A lysine on the face of a helix, beside an exposed β-strand, is the landmark of this binding site. The target is a MoaD/ThiS family protein (possibly just one domain of it) from a Candidatus Bathyarchaeota archaeon, and the binder is a 123-residue nanobody. All the structures and binding effects here are computed, and would need experiments to confirm them.

Target sequence: MSFLYVVGRGAFRMRIRVEFVGQLREATGCGQTIVDIEKDSSLLDLVRALAKSYGAKFEERVFVIGTANEIVEDLSILLNGRVIPRDKASSTELNDNDTVVLMPEVII

Starting nanobody: QVQLQESGGGLVQAGSSLRLACAATGSISSFKTIGWYRQAPGKQRGMVAIISSGGSTEYADSVKGRFTISRDNAKNTVYLQMNSLKPEDTATYYCHAIRVSREGGIRYISIYWGQGTQVTVSS

The two are predicted to dock like this:
Amino acid sequence: MSFLYVVGRGAFRMRIRVEFVGQLREATGCGQTIVDIEKDSSLLDLVRALAKSYGAKFEERVFVIGTANEIVEDLSILLNGRVIPRDKASSTELNDNDTVVLMPEVII
Amino acid sequence: QVQLQESGGGLVQAGSSLRLACAATGSISSFKTIGWYRQAPGKQRGMVAIISSGGSTEYADSVKGRFTISRDNAKNTVYLQMNSLKPEDTATYYCHAIRVSREGGIRYISIYWGQGTQVTVSS
């Protein structure tokens, strides 16, 4: 039992709490969700997974049209309270029980 | 715990067909989406074909008309029929699934990958 827990499926997955602010609450129909994803996933991997789960209304508010890796300028991403630059999303690793806040900055 | 197991990969000549299968533990009708991604060396993993719980399908432009995704809920298996294979289809093919569930009023999004099966298309 103990050795399998070290190398088993649970050792390779993590839970990320995601909070949605502003227009993303409307696009998702919720204020938060928990994402169960493979270890070593990046912040960009997380945003891609959310887009596939919630669909086009979410995708258009987080990605530049026609891309799956270019986060829009007016989205703020906070990881455990720290702002993560959008060009660092692909190099930002996540850890179990991290909290990510997605907040559109521009309301015009 | 969900596990996805791919099968059906191999080495074939251009113009040939292959059929990939992804067997899932648990009911595949409970997945929001299930389907196939592929990754060639030096490339990002990209979507090939997905099917939603409601039955709608989505394909990458590069495979439309050649590949067909289908599912058999009784066997908990999703298939990718790959016809008219080209050398550029060479990649590791991964089964991928998203499940959405609720526990204690909290929404969970769970993402699963298979181990991958190699498809190699020689000219």
């Amino acid at each position: 039992m103990s050795f399998l827990y070290v190398v088993g499926r649970g050792a390779f997955r993590m839970r990320i709490r995601v909070e949605f602010v502003g227009q993303l609450r409307e696009a998702t129909g919720c204020g938060q969700t928990i994402v169960d994803i493979e270890k070593d996933s990046s912040l960009l991997d997380l945003v891609r997974a959310l887009a596939k789960s919630y669909g086009a209304k979410f995708e258009e508010r987080v990605f530049v049209i026609g891309t799956a890796n270019e986060i829009v300028e007016d989205l703020s991403i906070l990881l455990n309270g720290r702002v993560i630059p959008r060009d660092k999303a692909s190099s930002t690793e996540l850890n179990d029980n991290d909290t990510v806040v997605l907040m559109p900055e521009v309301i015009i | 715990q969900v596990q996805l197991q791919e099968s059906g990969g191999g080495l074939v000549q251009a113009g040939s067909s292959l059929r990939l299968a992804c067997a899932a533990t648990g009911s595949i009708s409970s997945f929001k989406t299930i389907g196939w991604y592929r990754q060639a060396p030096g490339k990002q993993r990209g979507m090939v074909a997905i099917i939603s719980s409601g039955g709608s399908t989505e394909y990458a432009d590069s495979v439309k008309g050649r590949f067909t995704i289908s599912r058999d809920n009784a066997k908990n298996t999703v298939y990718l029929q790959m016809n008219s294979l080209k050398p550029e289809d060479t990649a590791t093919y991964y089964c991928h699934a998203i499940r959405v569930s609720r526990e204690g009023g909290i929404r969970y999004i769970s993402i699963y990958w298979g181990q991958g099966t190699q498809v190699t298309v020689s000219s």

Numbering runs sequentially along each chain, without an antibody scheme. That lysine is the target's Lys52, met at the start by the binder's Glu58 and Ile98. Nearby, the binder's CDR3 loop lies along the target strand from Thr33 to Glu38, pairing backbone to backbone with Ile34 and Asp36. Each variant is made from the running best and compared with it.

## Position 107

What does R107L, in CDR3, do to the starting design?

Prediction: Binding is reduced. The binder's Arg107 rests against the target's Tyr54, while its backbone hydrogen-bonds to Thr33 and Ile34. With leucine, the model cannot place the nanobody reliably. Leucine could make the same backbone bonds, so the likelier problem is a purely hydrophobic side chain beside two hydroxyl-bearing target residues.

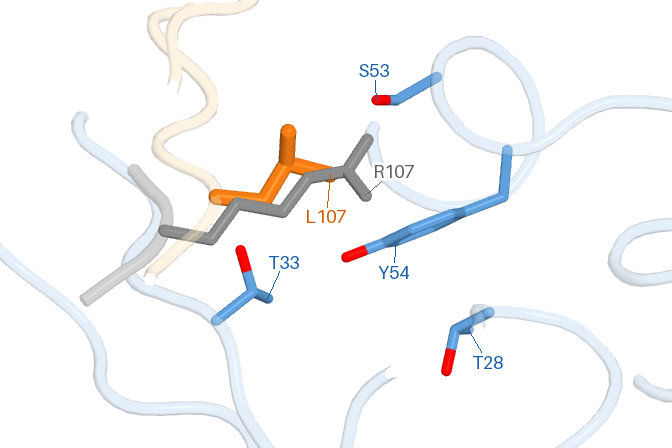
R107L near the target's Thr33 and Tyr54, with the old side chain in gray, the new one in orange and target residues in blue. In every panel, a dashed line is a polar contact in that particular model; only those that persist from model to model count as bonds in the text.

## Positions 106 and 111

How do the CDR3 mutations I106Y and I111M fare together?

Prediction: The pair is expected to reduce affinity. The binder's Ile106 touches the target's Ile34, and Ile111 sits against Ile37 and Ala49, its backbone bonded to Arg13 and Asp36. No dependable complex emerges. Both replacements are longer and lack β-branching, which may disturb the strand pairing, but neither can be singled out.

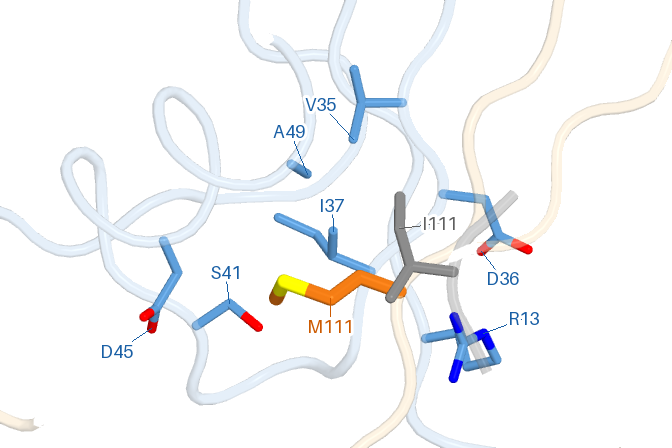
I111M among the target's Arg13, Asp36, Ile37 and Ala49.

## Position 58

What happens with E58F in CDR2?

Prediction: This variant is less likely to bind, by the model. The binder's Glu58 forms a salt bridge with the target's Lys52, which phenylalanine cannot do, and the binding mode becomes uncertain. Leaving the lysine without an acidic partner is a plausible cause.

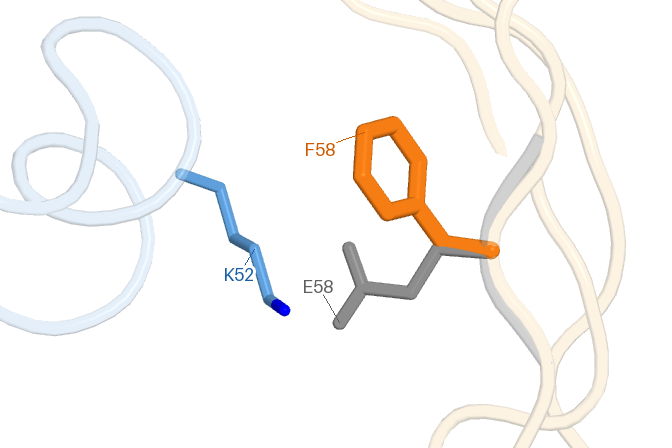
E58F beside the target's Lys52, with the variant laid onto the earlier design's pose.

## Position 108

How does CDR3 respond to Y108P?

Prediction: The mutation is predicted to be damaging. The binder's Tyr108 leans on the target's Ile34, and both its neighbours pair with the target backbone. With proline, no clear docking is found, probably because its ring restricts the backbone in the middle of that pairing.

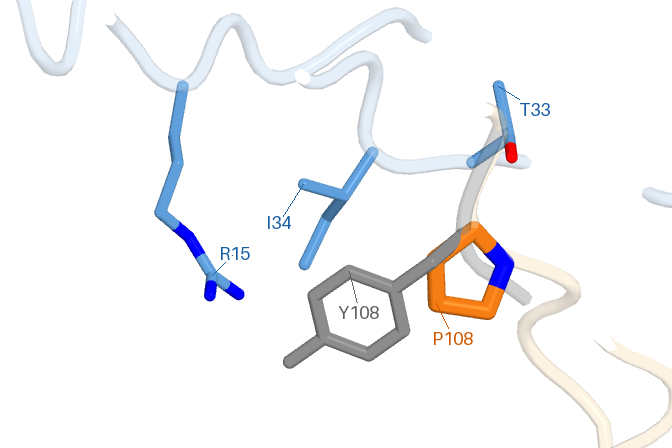
Y108P near the target's Arg15, Thr33 and Ile34.

## Position 112

What is the effect of Y112R, at the end of CDR3?

Prediction: Predicted affinity decreases. The binder's Tyr112 lies against the target's Arg13, and aromatic rings make good partners for arginine's flat, charged tip. The mutation brings two positive charges together, which may be why the model loses confidence in the complex.

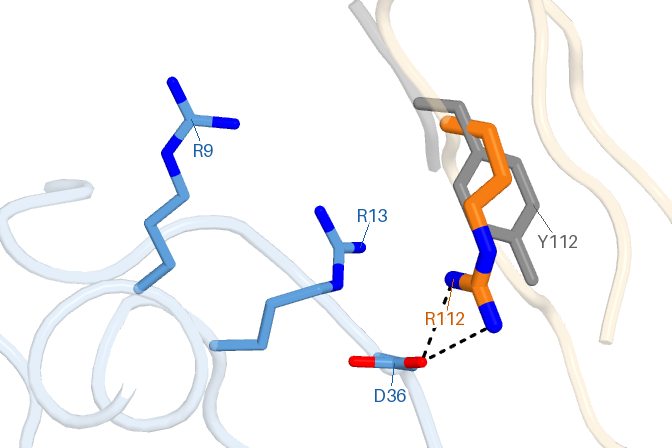
Y112R with the target's Arg9, Arg13 and Asp36.

## Position 98

What about I98S, early in CDR3?

Prediction: Binding is expected to weaken. The binder's Ile98 presses against the target's Lys52, whose long stem is hydrophobic. Serine is probably too small and polar to cover this part of the helix, and the variant has no well-defined position on the target.

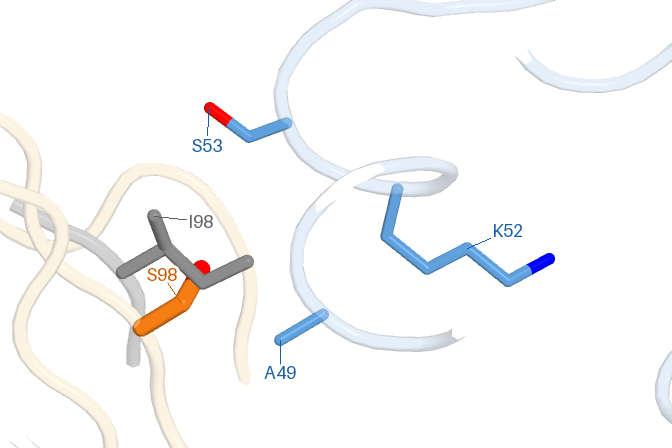
I98S facing the target's Ala49, Lys52 and Ser53.

## Position 111

What does I111V do in CDR3?

Prediction: Predicted affinity increases greatly, and this variant becomes the running best. The binder's Val111 keeps the backbone hydrogen bonds to the target's Arg13 and Asp36 and still touches Ile37, but no longer reaches Ala49. A lost contact hardly explains so large a gain. Perhaps the shorter side chain, still β-branched, lets the strand settle more comfortably beside the helix.

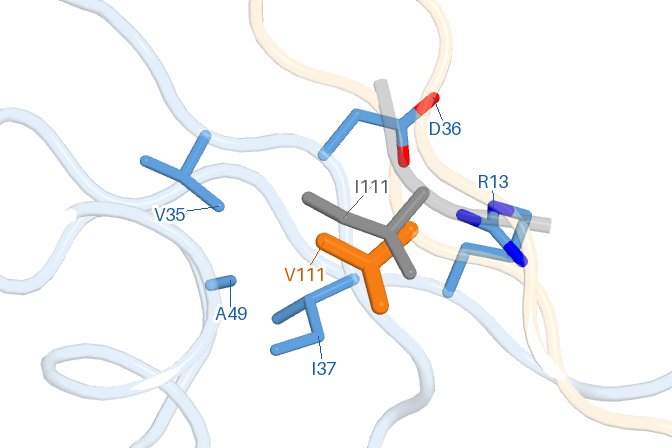
I111V among the target's Arg13, Asp36, Ile37 and Ala49.

## Position 109

How does I109W fare in the middle of CDR3?

Prediction: It is predicted to be severely damaging. The binder's Ile109 nestles between the target's strand (Thr33, Val35) and helix (Ser53, Tyr54), with its backbone bonded to Ile34 and Asp36. The tryptophan variant yields no trustworthy complex, suggesting that the groove cannot take so large a ring while the backbones stay paired.

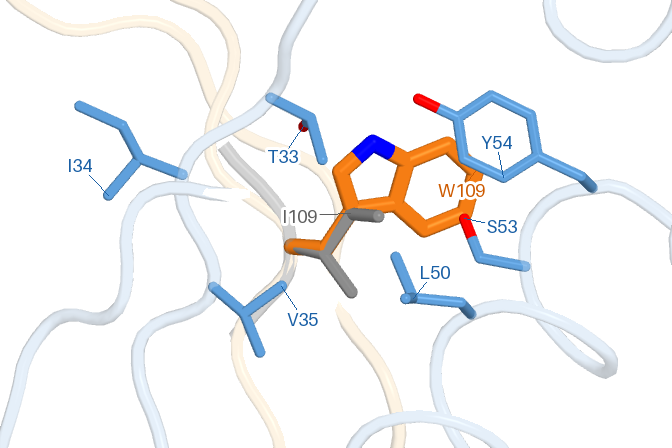
I109W near the target's Thr33, Val35, Ser53 and Tyr54, with the variant laid onto the earlier design's pose.

## Position 50

What follows from I50V in CDR2?

Prediction: Binding is essentially unchanged. In the running best, the binder's Ile50 touches the target's Lys52. Valine makes no lasting contact, and the binder's Lys32 also slips off the target's Ser53. Both contacts appear to be peripheral. Ile50 stays.

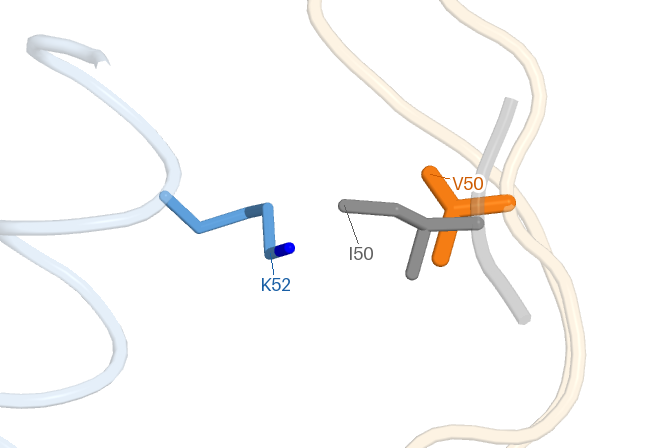
I50V beside the target's Lys52.

## Positions 98 and 109

What do I98V and I109S do together in CDR3?

Prediction: The variant is far less likely to bind, by the model. The binder's Ile98 now rests on the target's Ala49, while Ile109 fills the groove by Val35 and Tyr54. With both shortened, the model finds no convincing arrangement. Serine would leave the groove largely empty, but valine may share the blame.

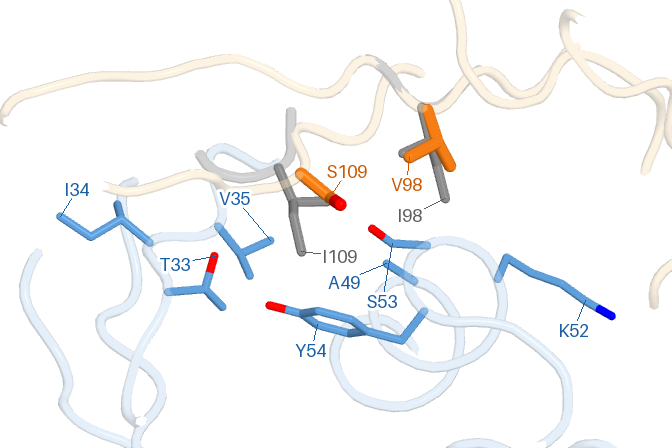
I109S and I98V near the target's Val35, Ala49, Ser53 and Tyr54, with the variant laid onto the earlier design's pose.

## Position 107 again

What is the effect of the CDR3 charge reversal R107E?

Prediction: It is predicted to be advantageous, and is carried forward. In the running best, the binder's Arg107 already hydrogen-bonds to the target's Tyr54. Glu107 also bonds to Tyr54 and preserves the backbone links to Thr33 and Ile34. It adds a hydrogen bond to Thr33 and shifts its packing from Tyr54 to that threonine. A carboxylate accepts hydrogen bonds well from hydroxyls, which may explain why glutamate suits a spot where leucine does not.

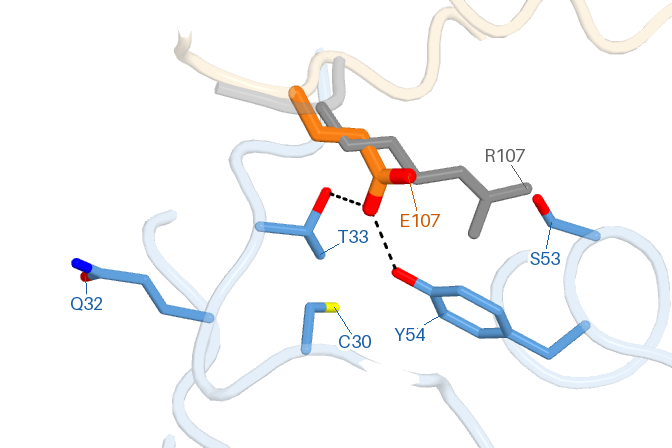
R107E with the target's Thr33, Ser53 and Tyr54.

## Positions 110 and 112

How does the CDR3 pair S110I and Y112L fare?

Prediction: The pair is predicted to be tolerated. The binder's Ile110 sits against the target's Asp36 as serine does, while Leu112 only grazes Arg13, where tyrosine packs. Either both changes matter little or they offset each other. Neither is kept.

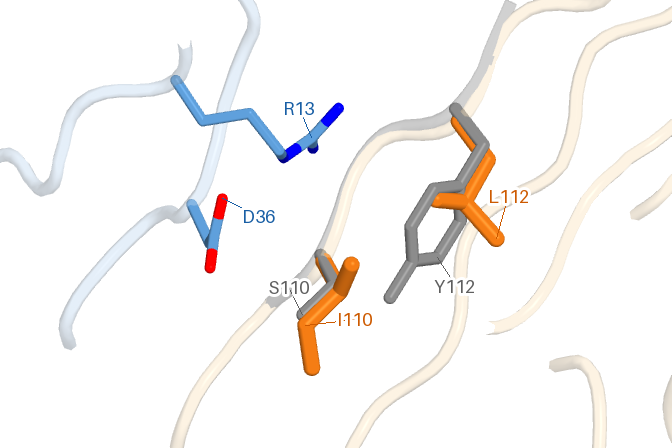
S110I and Y112L near the target's Arg13 and Asp36.

## Position 108 again

What happens with Y108V in CDR3?

Prediction: The mutation is expected to enhance affinity, and it joins the running best. The binder's Val108 touches the target's Ile34 just as tyrosine does, so the contact changes lie elsewhere. The binder's Glu103 gains a salt bridge with the target's Arg15, and Ser110 a hydrogen bond to Asp36. In exchange, the binder's Glu107 loses a hydrogen bond to Thr33, and Ile109 stops touching that residue. Valine favors strand geometry, unlike proline, and removing the ring may make room around Arg15.

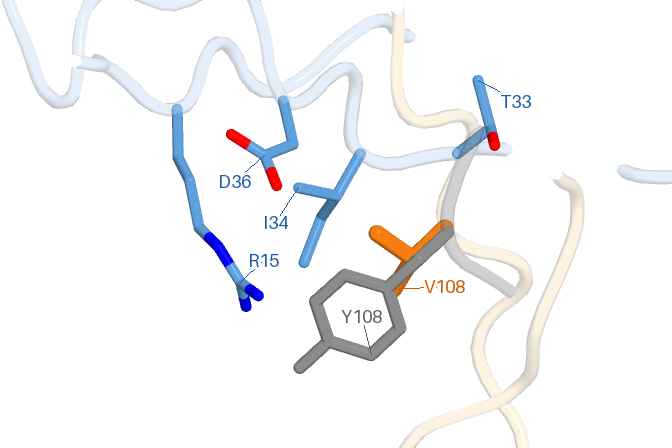
Y108V near the target's Arg15, Ile34 and Asp36.

## Position 110

What does S110Y do in CDR3?

Prediction: Predicted affinity stays about level. The binder's Tyr110 still lies against the target's Asp36, but trades serine's hydrogen bond to it for one to Arg15. The binder's Ile109 also gains contact with the target's Val35. The exchange seems roughly even, and Ser110 remains.

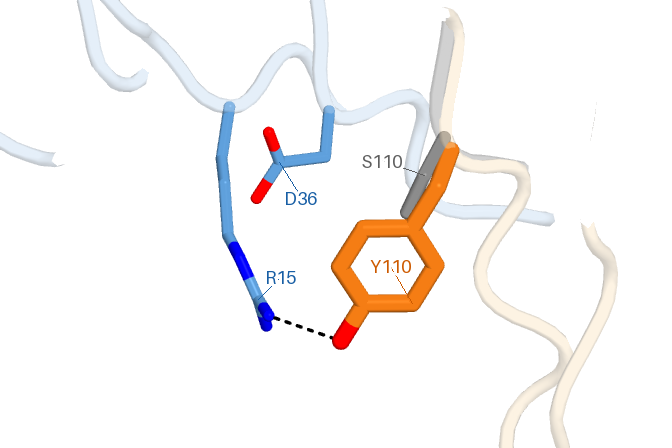
S110Y with the target's Arg15 and Asp36.

## Position 111 again

How does V111E fare in CDR3?

Prediction: Binding is sharply reduced. The binder's Val111 packs against the target's Ile37 and bonds through its backbone to Arg13 and Asp36. With glutamate, the model cannot settle on a complex. A charge in this partly hydrophobic spot could be costly unless it finds a partner.

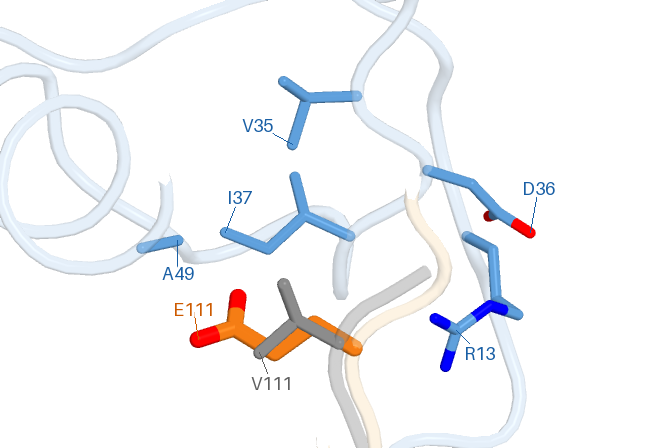
V111E near the target's Arg13, Ile37 and Ala49, with the variant laid onto the earlier design's pose.

## Positions 106 and 111 again

What if V111E comes with I106T, also in CDR3?

Prediction: Binding is improved, and both mutations enter the running best. The binder's Thr106 keeps isoleucine's contact with the target's Ile34 but not with Thr33. Glu111 retains the backbone bonds, moves from Ile37 to Ala49 and forms a salt bridge with the target's Lys52.

The surroundings rearrange too. The binder's Tyr37 and His96 now flank Lys52, while its Ile50 and Glu58 let go of the lysine. The binder's Glu107 regains its hydrogen bond to the target's Thr33, and its Arg45 loses a backbone hydrogen bond to the target's Arg48.

Glu111 thus seems acceptable once it has a partner, though the contacts do not explain how a threonine five residues away allows that. I106T is never tried alone, so the gain belongs to the pair.

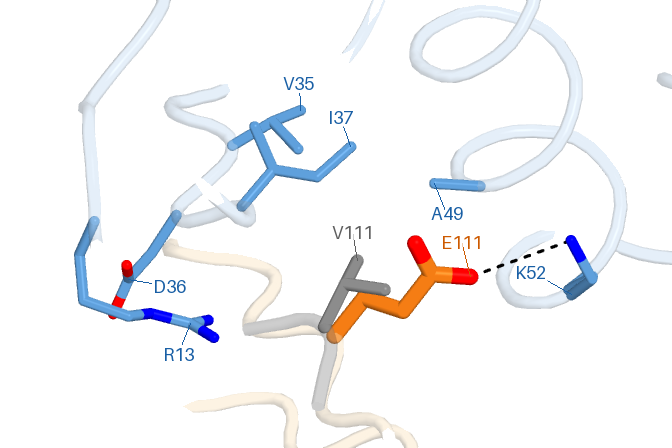
V111E among the target's Arg13, Ile37, Ala49 and Lys52.

## Position 112 again

What is the effect of Y112F at the end of CDR3?

Prediction: Affinity is expected to be much the same. The binder's Phe112 lies against the target's Arg13 just as tyrosine does, suggesting that the hydroxyl contributes little. Tyr112 is retained.

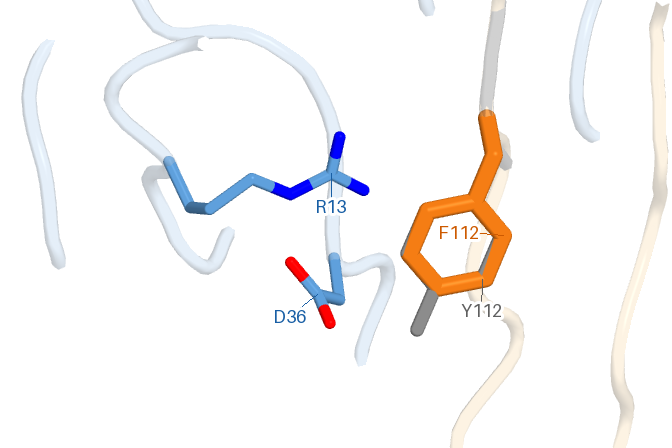
Y112F beside the target's Arg13 and Asp36.

## What this target wants

The best design overall carries I106T, R107E, Y108V and I111E relative to the start. Its modelled interface is confident, and it is predicted to bind far better than the starting nanobody.

Final nanobody: QVQLQESGGGLVQAGSSLRLACAATGSISSFKTIGWYRQAPGKQRGMVAIISSGGSTEYADSVKGRFTISRDNAKNTVYLQMNSLKPEDTATYYCHAIRVSREGGTEVISEYWGQGTQVTVSS

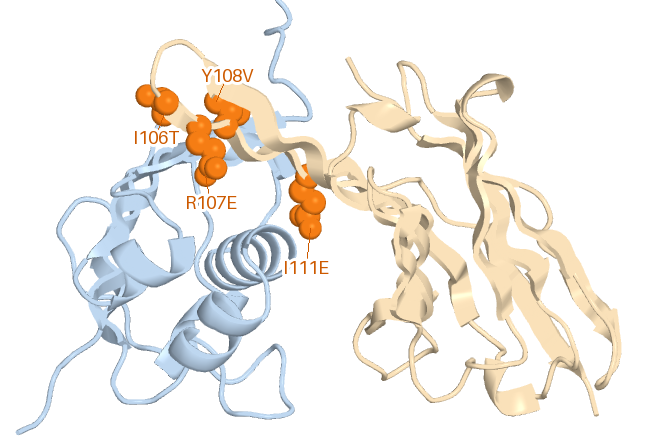
The final complex, with the target in pale blue, the binder in pale orange and side chains that differ from the start as orange spheres.

The predictions favor a CDR3 that pairs as a strand with the target's Ile34 and Asp36, through binder positions 107, 109 and 111. They favor glutamate at 107 for the hydroxyls of the target's Thr33 and Tyr54, a compact valine at 108 against Ile34, and isoleucine at 109 in the groove beside the helix. At 111, valine is favored over isoleucine, and glutamate only together with Thr106.

On the helix, the model favors hydrophobic cover from the binder's Ile98 and an acidic partner for the target's Lys52, supplied first by Glu58 and later by Glu111. The target's Arg15 pairs with the binder's Glu103, and its Arg13 accepts either tyrosine or phenylalanine at 112. Binder positions 50 and 110 look forgiving.

The predictions argue against leucine at 107, proline at 108, tryptophan at 109, arginine at 112 and serine at 98. They also disfavor shrinking 98 and 109 together, lengthening 106 and 111 together, and removing the acid that pairs with the target's Lys52 without supplying another.